# Side-chain preferences of a minibinder against a DUF72 domain-containing protein

The surface that the binder covers on its target, a DUF72 domain-containing protein from Pseudomonadota, has three parts: a proline-containing loop, a helical stretch bearing aromatic side chains, and the polar end of another helix. Two aspartates lend it negative charge. The binder, a 93-residue miniprotein, meets this surface mainly through its first two helices.

Target sequence: MESSALVLVGAVDWVHPAWRGQFYPEGLPDDWLLSYYNTQFEAVYLAAERWRDVSPATWAQWLADTQDGFHFILETAARAPYVPASGRVVVADAAWEAKHVSWLDAQPDLRALAARITQHAARAEPLFVFSRSGDLARLEQVKSLKEVLGY

Starting binder sequence: SYRPYVAPLSGGWAGMSRRTRRIIEIFIEVVLYMIRLTGTKDQAIRWAKRKAPKLSGDEKEFAENLAKTLEKVSDEEAFKIAEELLKEIRKLN

Backbone model:
Amino acid sequence: MESSALVLVGAVDWVHPAWRGQFYPEGLPDDWLLSYYNTQFEAVYLAAERWRDVSPATWAQWLADTQDGFHFILETAARAPYVPASGRVVVADAAWEAKHVSWLDAQPDLRALAARITQHAARAEPLFVFSRSGDLARLEQVKSLKEVLGY
Amino acid sequence: SYRPYVAPLSGGWAGMSRRTRRIIEIFIEVVLYMIRLTGTKDQAIRWAKRKAPKLSGDEKEFAENLAKTLEKVSDEEAFKIAEELLKEIRKLN
């Protein structure tokens, strides 16, 4: 059992139009995007409408395209859609999000975020830091903070 | 003894477009990442084999050759091969 990451950084979805020609080079095959995303990020948050109709076959592909430490955090959907039986997939309700998610805005308070990261690490409790907009500069700031703190 | 090196395509790296070289670079980055995180080659080989049939031209040839080479070597050698390939292609990109 390798150690689990305690600070997991990512975005809402791995598909962002603004990433084309920037984070994702021109011509990168669409079915490689998630695997490449995972080389830089440890988790992804999916809104209910994004994931509720995803087939079992597509889930199998997504899990195979990502590493054992990579997590899919799924906004709770109103209906009971297919959810794979995997520890890497979490259906998050509001209470879970309040406990485990820090939403990254355009002007993050990095001192407060560092304190929260340290508190979660001391409790061996995972913290997910997600950007809704896919702001790569802010995501890079958090990755750098994570490295400075020893993760 | 066997050399742990994926032979370049028939024309080597220089015969590829910049787009193709960047795509191959990313392919190697994913493979290396998977080996680094697990300490083993198996997931990386399975990923490579799953992606290669959907490619064409130089990209497909490279992906297939890499998978075959990694199958023949130890986990440690697979890591070294991927690492060296990444170094090589980054010098061109």

Nothing here is measured in a laboratory: structures and outcomes alike are computed predictions. Each candidate is made from, and compared with, the best design so far, called the reference.

## The aspartate pair and the edges of the site

The first candidate changes binder lysine 51 to asparagine. This helix 2 lysine forms salt bridges with target Asp31 and Asp65, hydrogen-bonds to the Asp31 backbone and rests against Trp32. Predicted affinity is far lower than that of the reference. The binder can no longer be placed reliably, so the new contacts are unknown, but a short, neutral amide probably cannot replace a charge that links two carboxylates.

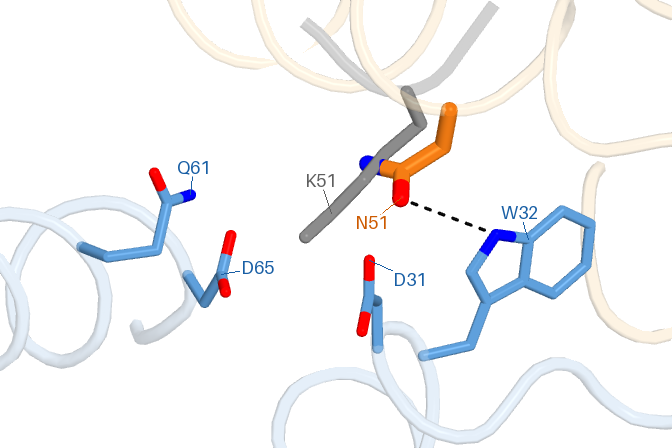
Lysine 51 to asparagine near target Asp31, Trp32 and Asp65, with the old side chain gray, the new one orange and target residues blue. Dashes in these pictures mark polar contacts in a single prediction; the text follows the consensus of the predictions, so the two can differ.

The next candidate changes binder arginine 22 to glutamate and tyrosine 33 to phenylalanine, both in helix 1. The arginine touches target Pro25 and hydrogen-bonds to Tyr36, while the tyrosine lies against Asn38, Thr39 and Gln67. In our computational screen, the pair is predicted to leave binding about the same, and it is not kept. Glu22 only grazes target Pro25, Phe33 retains the tyrosine's partners, and binder Val30 gains contact with target Tyr36. The hydroxyl at position 33 appears dispensable, although opposing effects could be cancelling.

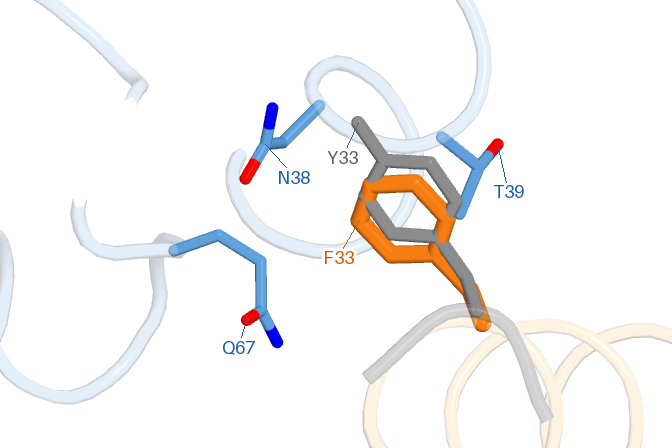
Tyrosine 33 to phenylalanine, with target Asn38, Thr39 and Gln67.

In helix 2, binder arginine 50 to leucine replaces a residue that forms a salt bridge with target Asp65 and a hydrogen bond to the Ala64 backbone. The change is expected to hurt binding. Leucine scarcely reaches either residue, and the likely cost is the loss of polar interactions that a hydrocarbon cannot make.

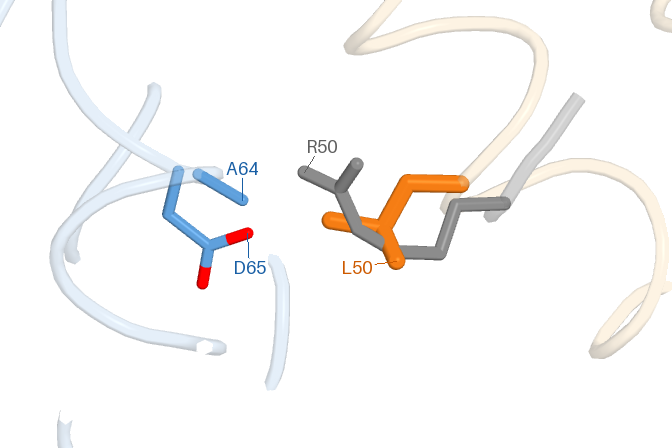
Arginine 50 to leucine, with target Ala64 and Asp65.

Binder arginine 50 to methionine puts a flexible, unbranched chain in place of the same partner of target Ala64 and Asp65. According to the prediction, this variant binds worse than the reference. Methionine also makes only glancing contact, suggesting that flexibility does not substitute for arginine's charge and reach. The starting design remains the reference.

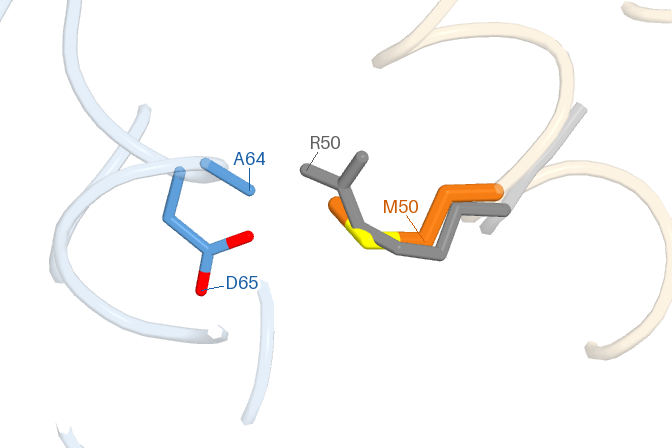
Arginine 50 to methionine, beside target Ala64 and Asp65.

## The central helical surface and its polar flank

Two helix 1 mutations come together in binder valine 30 to isoleucine and methionine 34 to tyrosine. The valine contacts target Ser35, and the methionine Gln67. This candidate's predicted affinity is far higher, and it becomes the reference. Ile30 lies against target Tyr36, while Tyr34 keeps the Gln67 contact and adds hydrogen bonds to Asn38 and the Asp65 backbone. Binder Arg22 loses its hydrogen bond to target Tyr36. Fuller packing and new polar bonds may both contribute, but the two mutations cannot be credited separately.

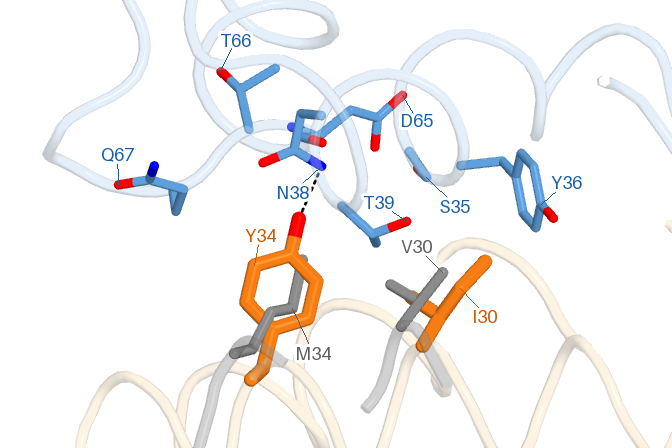
Valine 30 to isoleucine and methionine 34 to tyrosine, with target Ser35, Tyr36, Asn38, Asp65 and Gln67.

On this background comes binder arginine 50 to valine. The arginine now leans on target Ala64 and still pairs with Asp65. The screen predicts much weaker binding, so arginine stays. Valine merely brushes target Gln61. As with leucine and methionine, the missing salt bridge is the probable cause, and valine's shortness and low helix propensity may add to the cost.

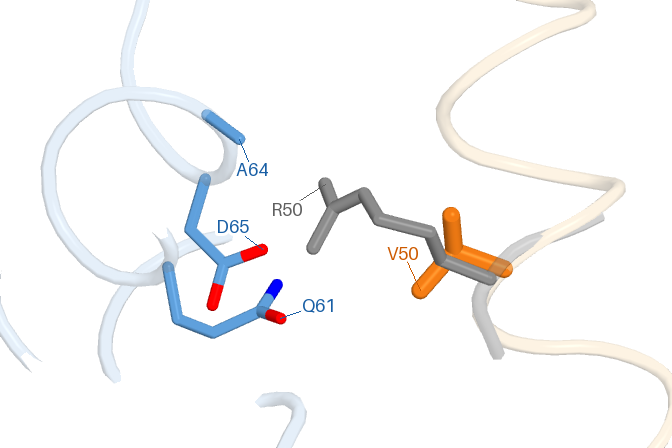
Arginine 50 to valine, with target Gln61, Ala64 and Asp65.

Binder tyrosine 34 to lysine exchanges the side chain that touches target Gln67 and hydrogen-bonds to Asn38 and the Asp65 backbone. The change is computed to be roughly neutral for binding, and tyrosine is retained. Lysine preserves only the backbone bond, while binder Ile30 gains contact with target Trp32. A long hydrogen-bond donor can apparently stand in for the aromatic residue here.

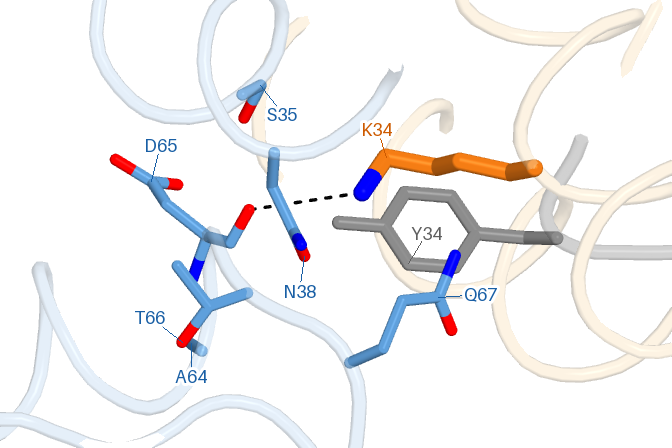
Tyrosine 34 to lysine, with target Asn38, Asp65 and Gln67.

Another candidate combines binder glutamine 43 to isoleucine with lysine 51 to tyrosine, both in helix 2. The glutamine only skims target Thr66 and Gln67, whereas the lysine bridges Asp31 and Asp65 and touches Trp32. By the prediction, this variant binds far worse than the reference. No trustworthy arrangement of the complex emerges. Loss of the lysine's charge would fit the asparagine result, although a contribution from Ile43 cannot be excluded.

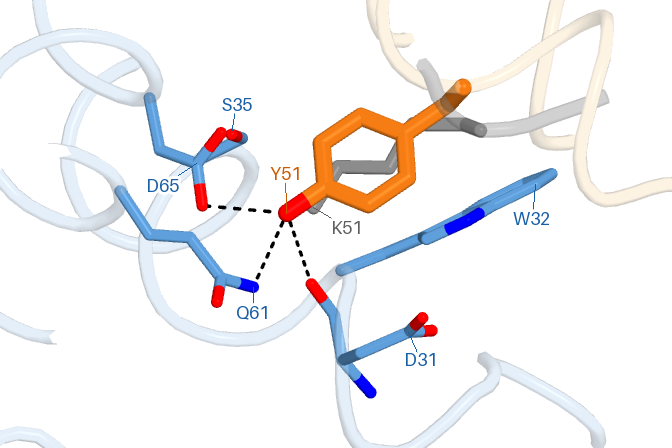
Lysine 51 to tyrosine, with target Asp31, Trp32 and Asp65.

## Around target Trp32

Binder phenylalanine 27 to leucine, in helix 1, is paired with lysine 54 to isoleucine, in helix 2. The phenylalanine sits against target Trp32, and the lysine has marginal contact with Asp31. Modelled affinity is lower than that of the reference. Leu27 still meets target Trp32, and Ile54 settles against Pro29 and Asp31, so the contacts alone do not explain the decline. Losing an aromatic face, or a positive charge near an aspartate, might be responsible.

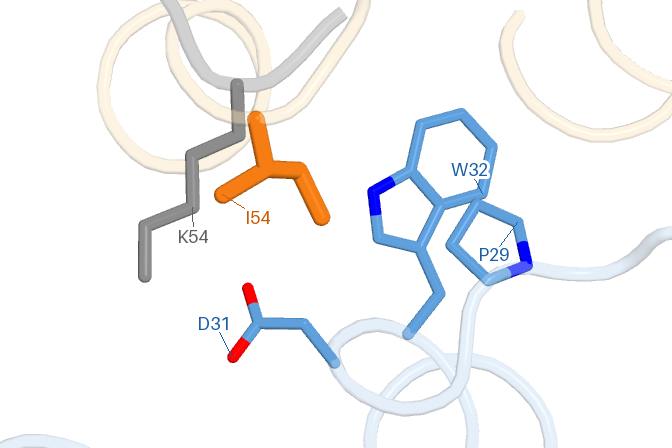
Lysine 54 to isoleucine, with target Pro29, Asp31 and Trp32.

Binder lysine 51 to asparagine next appears alongside leucine 55 to phenylalanine, in the loop after helix 2. Both original residues touch target Trp32, and the lysine also engages the two aspartates. In the screen, the pair is predicted to weaken binding greatly. Asn51 hydrogen-bonds to target Asp65 and Phe55 contacts Pro29 and Trp32, but both of the lysine's salt bridges disappear, and binder Trp47 loses contact with target Trp32. The new interactions seem unable to compensate for the lost charge.

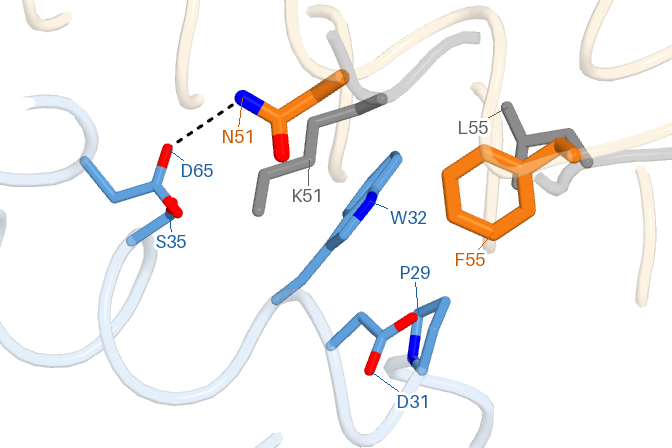
Lysine 51 to asparagine and leucine 55 to phenylalanine, with target Pro29, Asp31, Trp32 and Asp65.

Binder tyrosine 34 to histidine and tryptophan 47 to threonine alter one residue in each helix. The tyrosine engages target Asn38, Asp65 and Gln67, while the tryptophan lies against Trp32 and Ser35 and hydrogen-bonds to the serine. The double change is expected to hurt binding severely, and the reference stands. Neither new residue holds a stable contact. Helix 1 contacts rearrange, and binder Lys51 loses its salt bridge to target Asp31. The smaller side chains probably leave the interface underfilled, though their separate effects are unresolved.

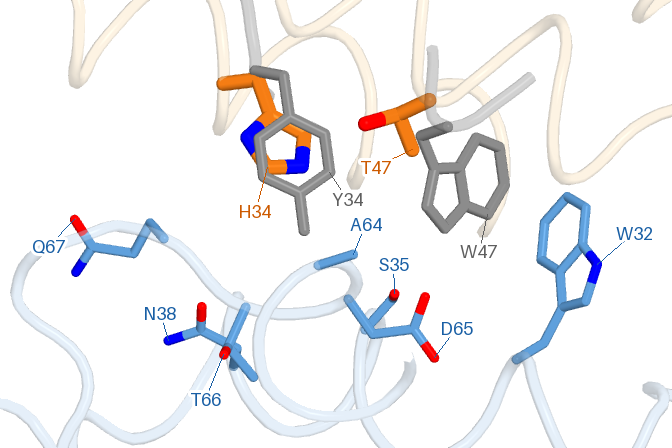
Tyrosine 34 to histidine and tryptophan 47 to threonine, with target Trp32, Ser35, Asn38, Asp65 and Gln67.

## The target loops at Pro25 and Gln67

In helix 1, binder isoleucine 26 to leucine changes the branching of a residue that contacts target Pro25, Leu28 and Trp32. According to the prediction, the variant binds better, and it becomes the reference. Leu26 follows the target loop along Pro25, Gly27 and Leu28. Binder Arg22 gains a hydrogen bond to the target's Glu26 backbone, binder Ile30 replaces Ile23 against target Trp32, and binder Tyr33 loses a hydrogen bond to the target's Asn38 backbone. Since the two side chains are isomers, the benefit probably reflects shape rather than size.

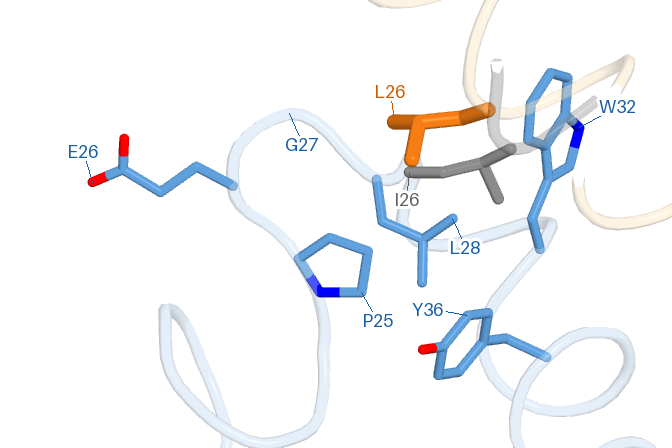
Isoleucine 26 to leucine, with target Pro25, Gly27, Leu28 and Trp32.

Binder arginine 22 to histidine alters the residue now bonded to the backbone of target Glu26. Predicted affinity is lower than that of the reference. Histidine keeps the bond, but binder Leu26 loses contact with target Gly27, which may indicate a poorer fit along the loop. Glutamate is tolerated here in the earlier double mutant, so any preference for arginine may depend on its neighbours.

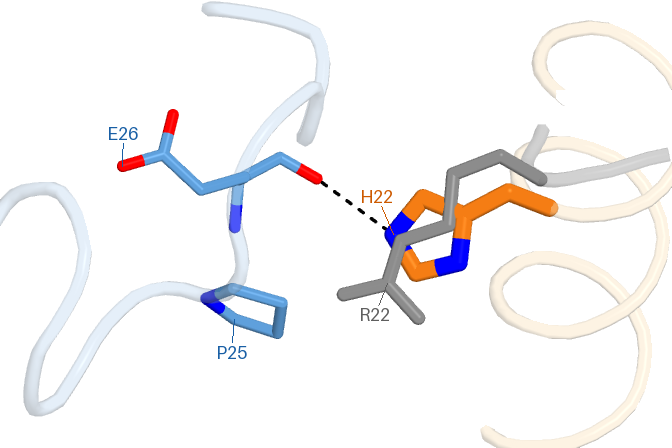
Arginine 22 to histidine, with target Pro25 and Glu26.

At the adjacent position, binder isoleucine 23 to tryptophan replaces a residue resting on target Pro29. Our screen predicts a large loss of binding, and isoleucine stays. Trp23 contacts target Trp32 instead, while binder Leu55 loses its contact with that ring. The bulky indole plausibly disturbs the packing already in place.

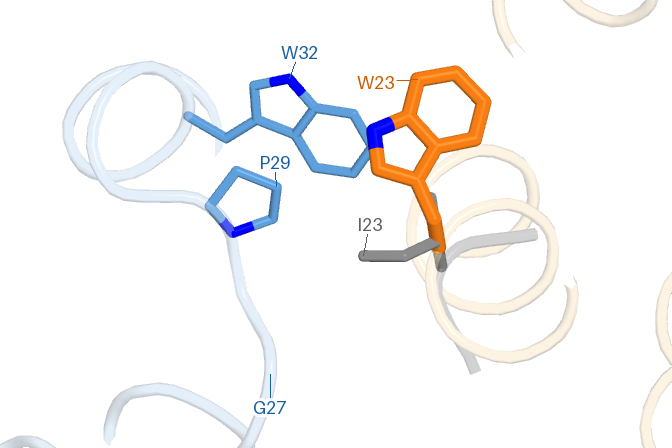
Isoleucine 23 to tryptophan, with target Gly27, Pro29 and Trp32.

Across the interface, binder glutamine 43 to phenylalanine changes a residue that, in the current reference, hydrogen-bonds to the backbone of target Thr66 and touches Gln67. The mutation is predicted to help binding and is carried forward. Phe43 lies against both residues, and binder Ile30 gains contact with target Tyr36. Binder Tyr34 now touches target Ser35 and bonds to its backbone instead of that of Asp65. A broad ring may cover this loop well enough to outweigh the lost hydrogen bond, perhaps helped by the adjustments nearby.

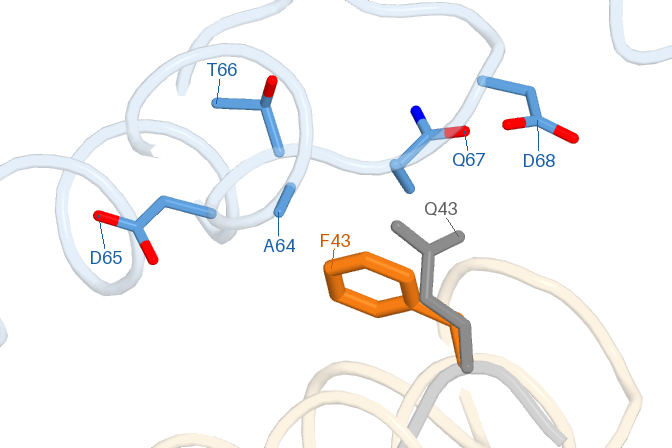
Glutamine 43 to phenylalanine, with target Asp65, Thr66 and Gln67.

## The interface as a whole

The best design carries isoleucine 26 to leucine, valine 30 to isoleucine, methionine 34 to tyrosine and glutamine 43 to phenylalanine. Its interface is modelled with confidence, and it is predicted to bind far better than the starting design.

Final binder sequence: SYRPYVAPLSGGWAGMSRRTRRIIELFIEIVLYYIRLTGTKDFAIRWAKRKAPKLSGDEKEFAENLAKTLEKVSDEEAFKIAEELLKEIRKLN

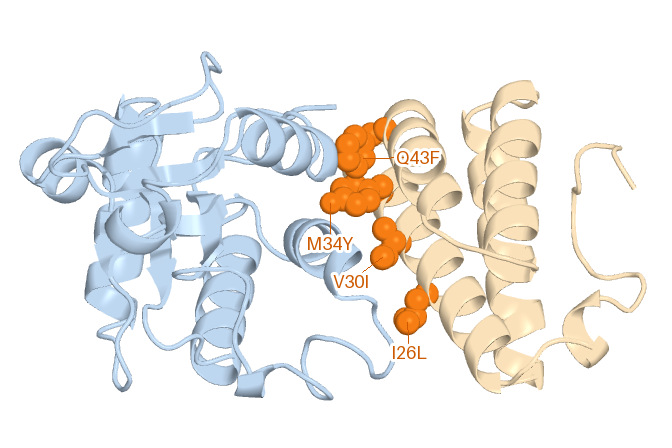
The final complex, with the target pale blue, the binder pale orange and side chains that differ from the start as orange spheres.

The predictions favor long, positively charged side chains facing the target's aspartates: binder Lys51 between Asp31 and Asp65, and binder Arg50 beside Asp65. Every candidate that neutralizes either position fares worse. Around target Trp32, they favor keeping the hydrophobic cluster of binder Phe27, Ile30, Trp47 and Leu55, although these positions are varied only in double mutants. Binder position 34 suits a long hydrogen-bond donor, with tyrosine and lysine performing similarly.

At the edges, the predictions favor binder Leu26 along the target's Pro25 loop, with Arg22 beside it, and binder Phe43 over target Thr66 and Gln67. They argue against placing tryptophan at binder position 23, shrinking positions 34 and 47 together, or trading the salt bridges at positions 50 and 51 for uncharged side chains.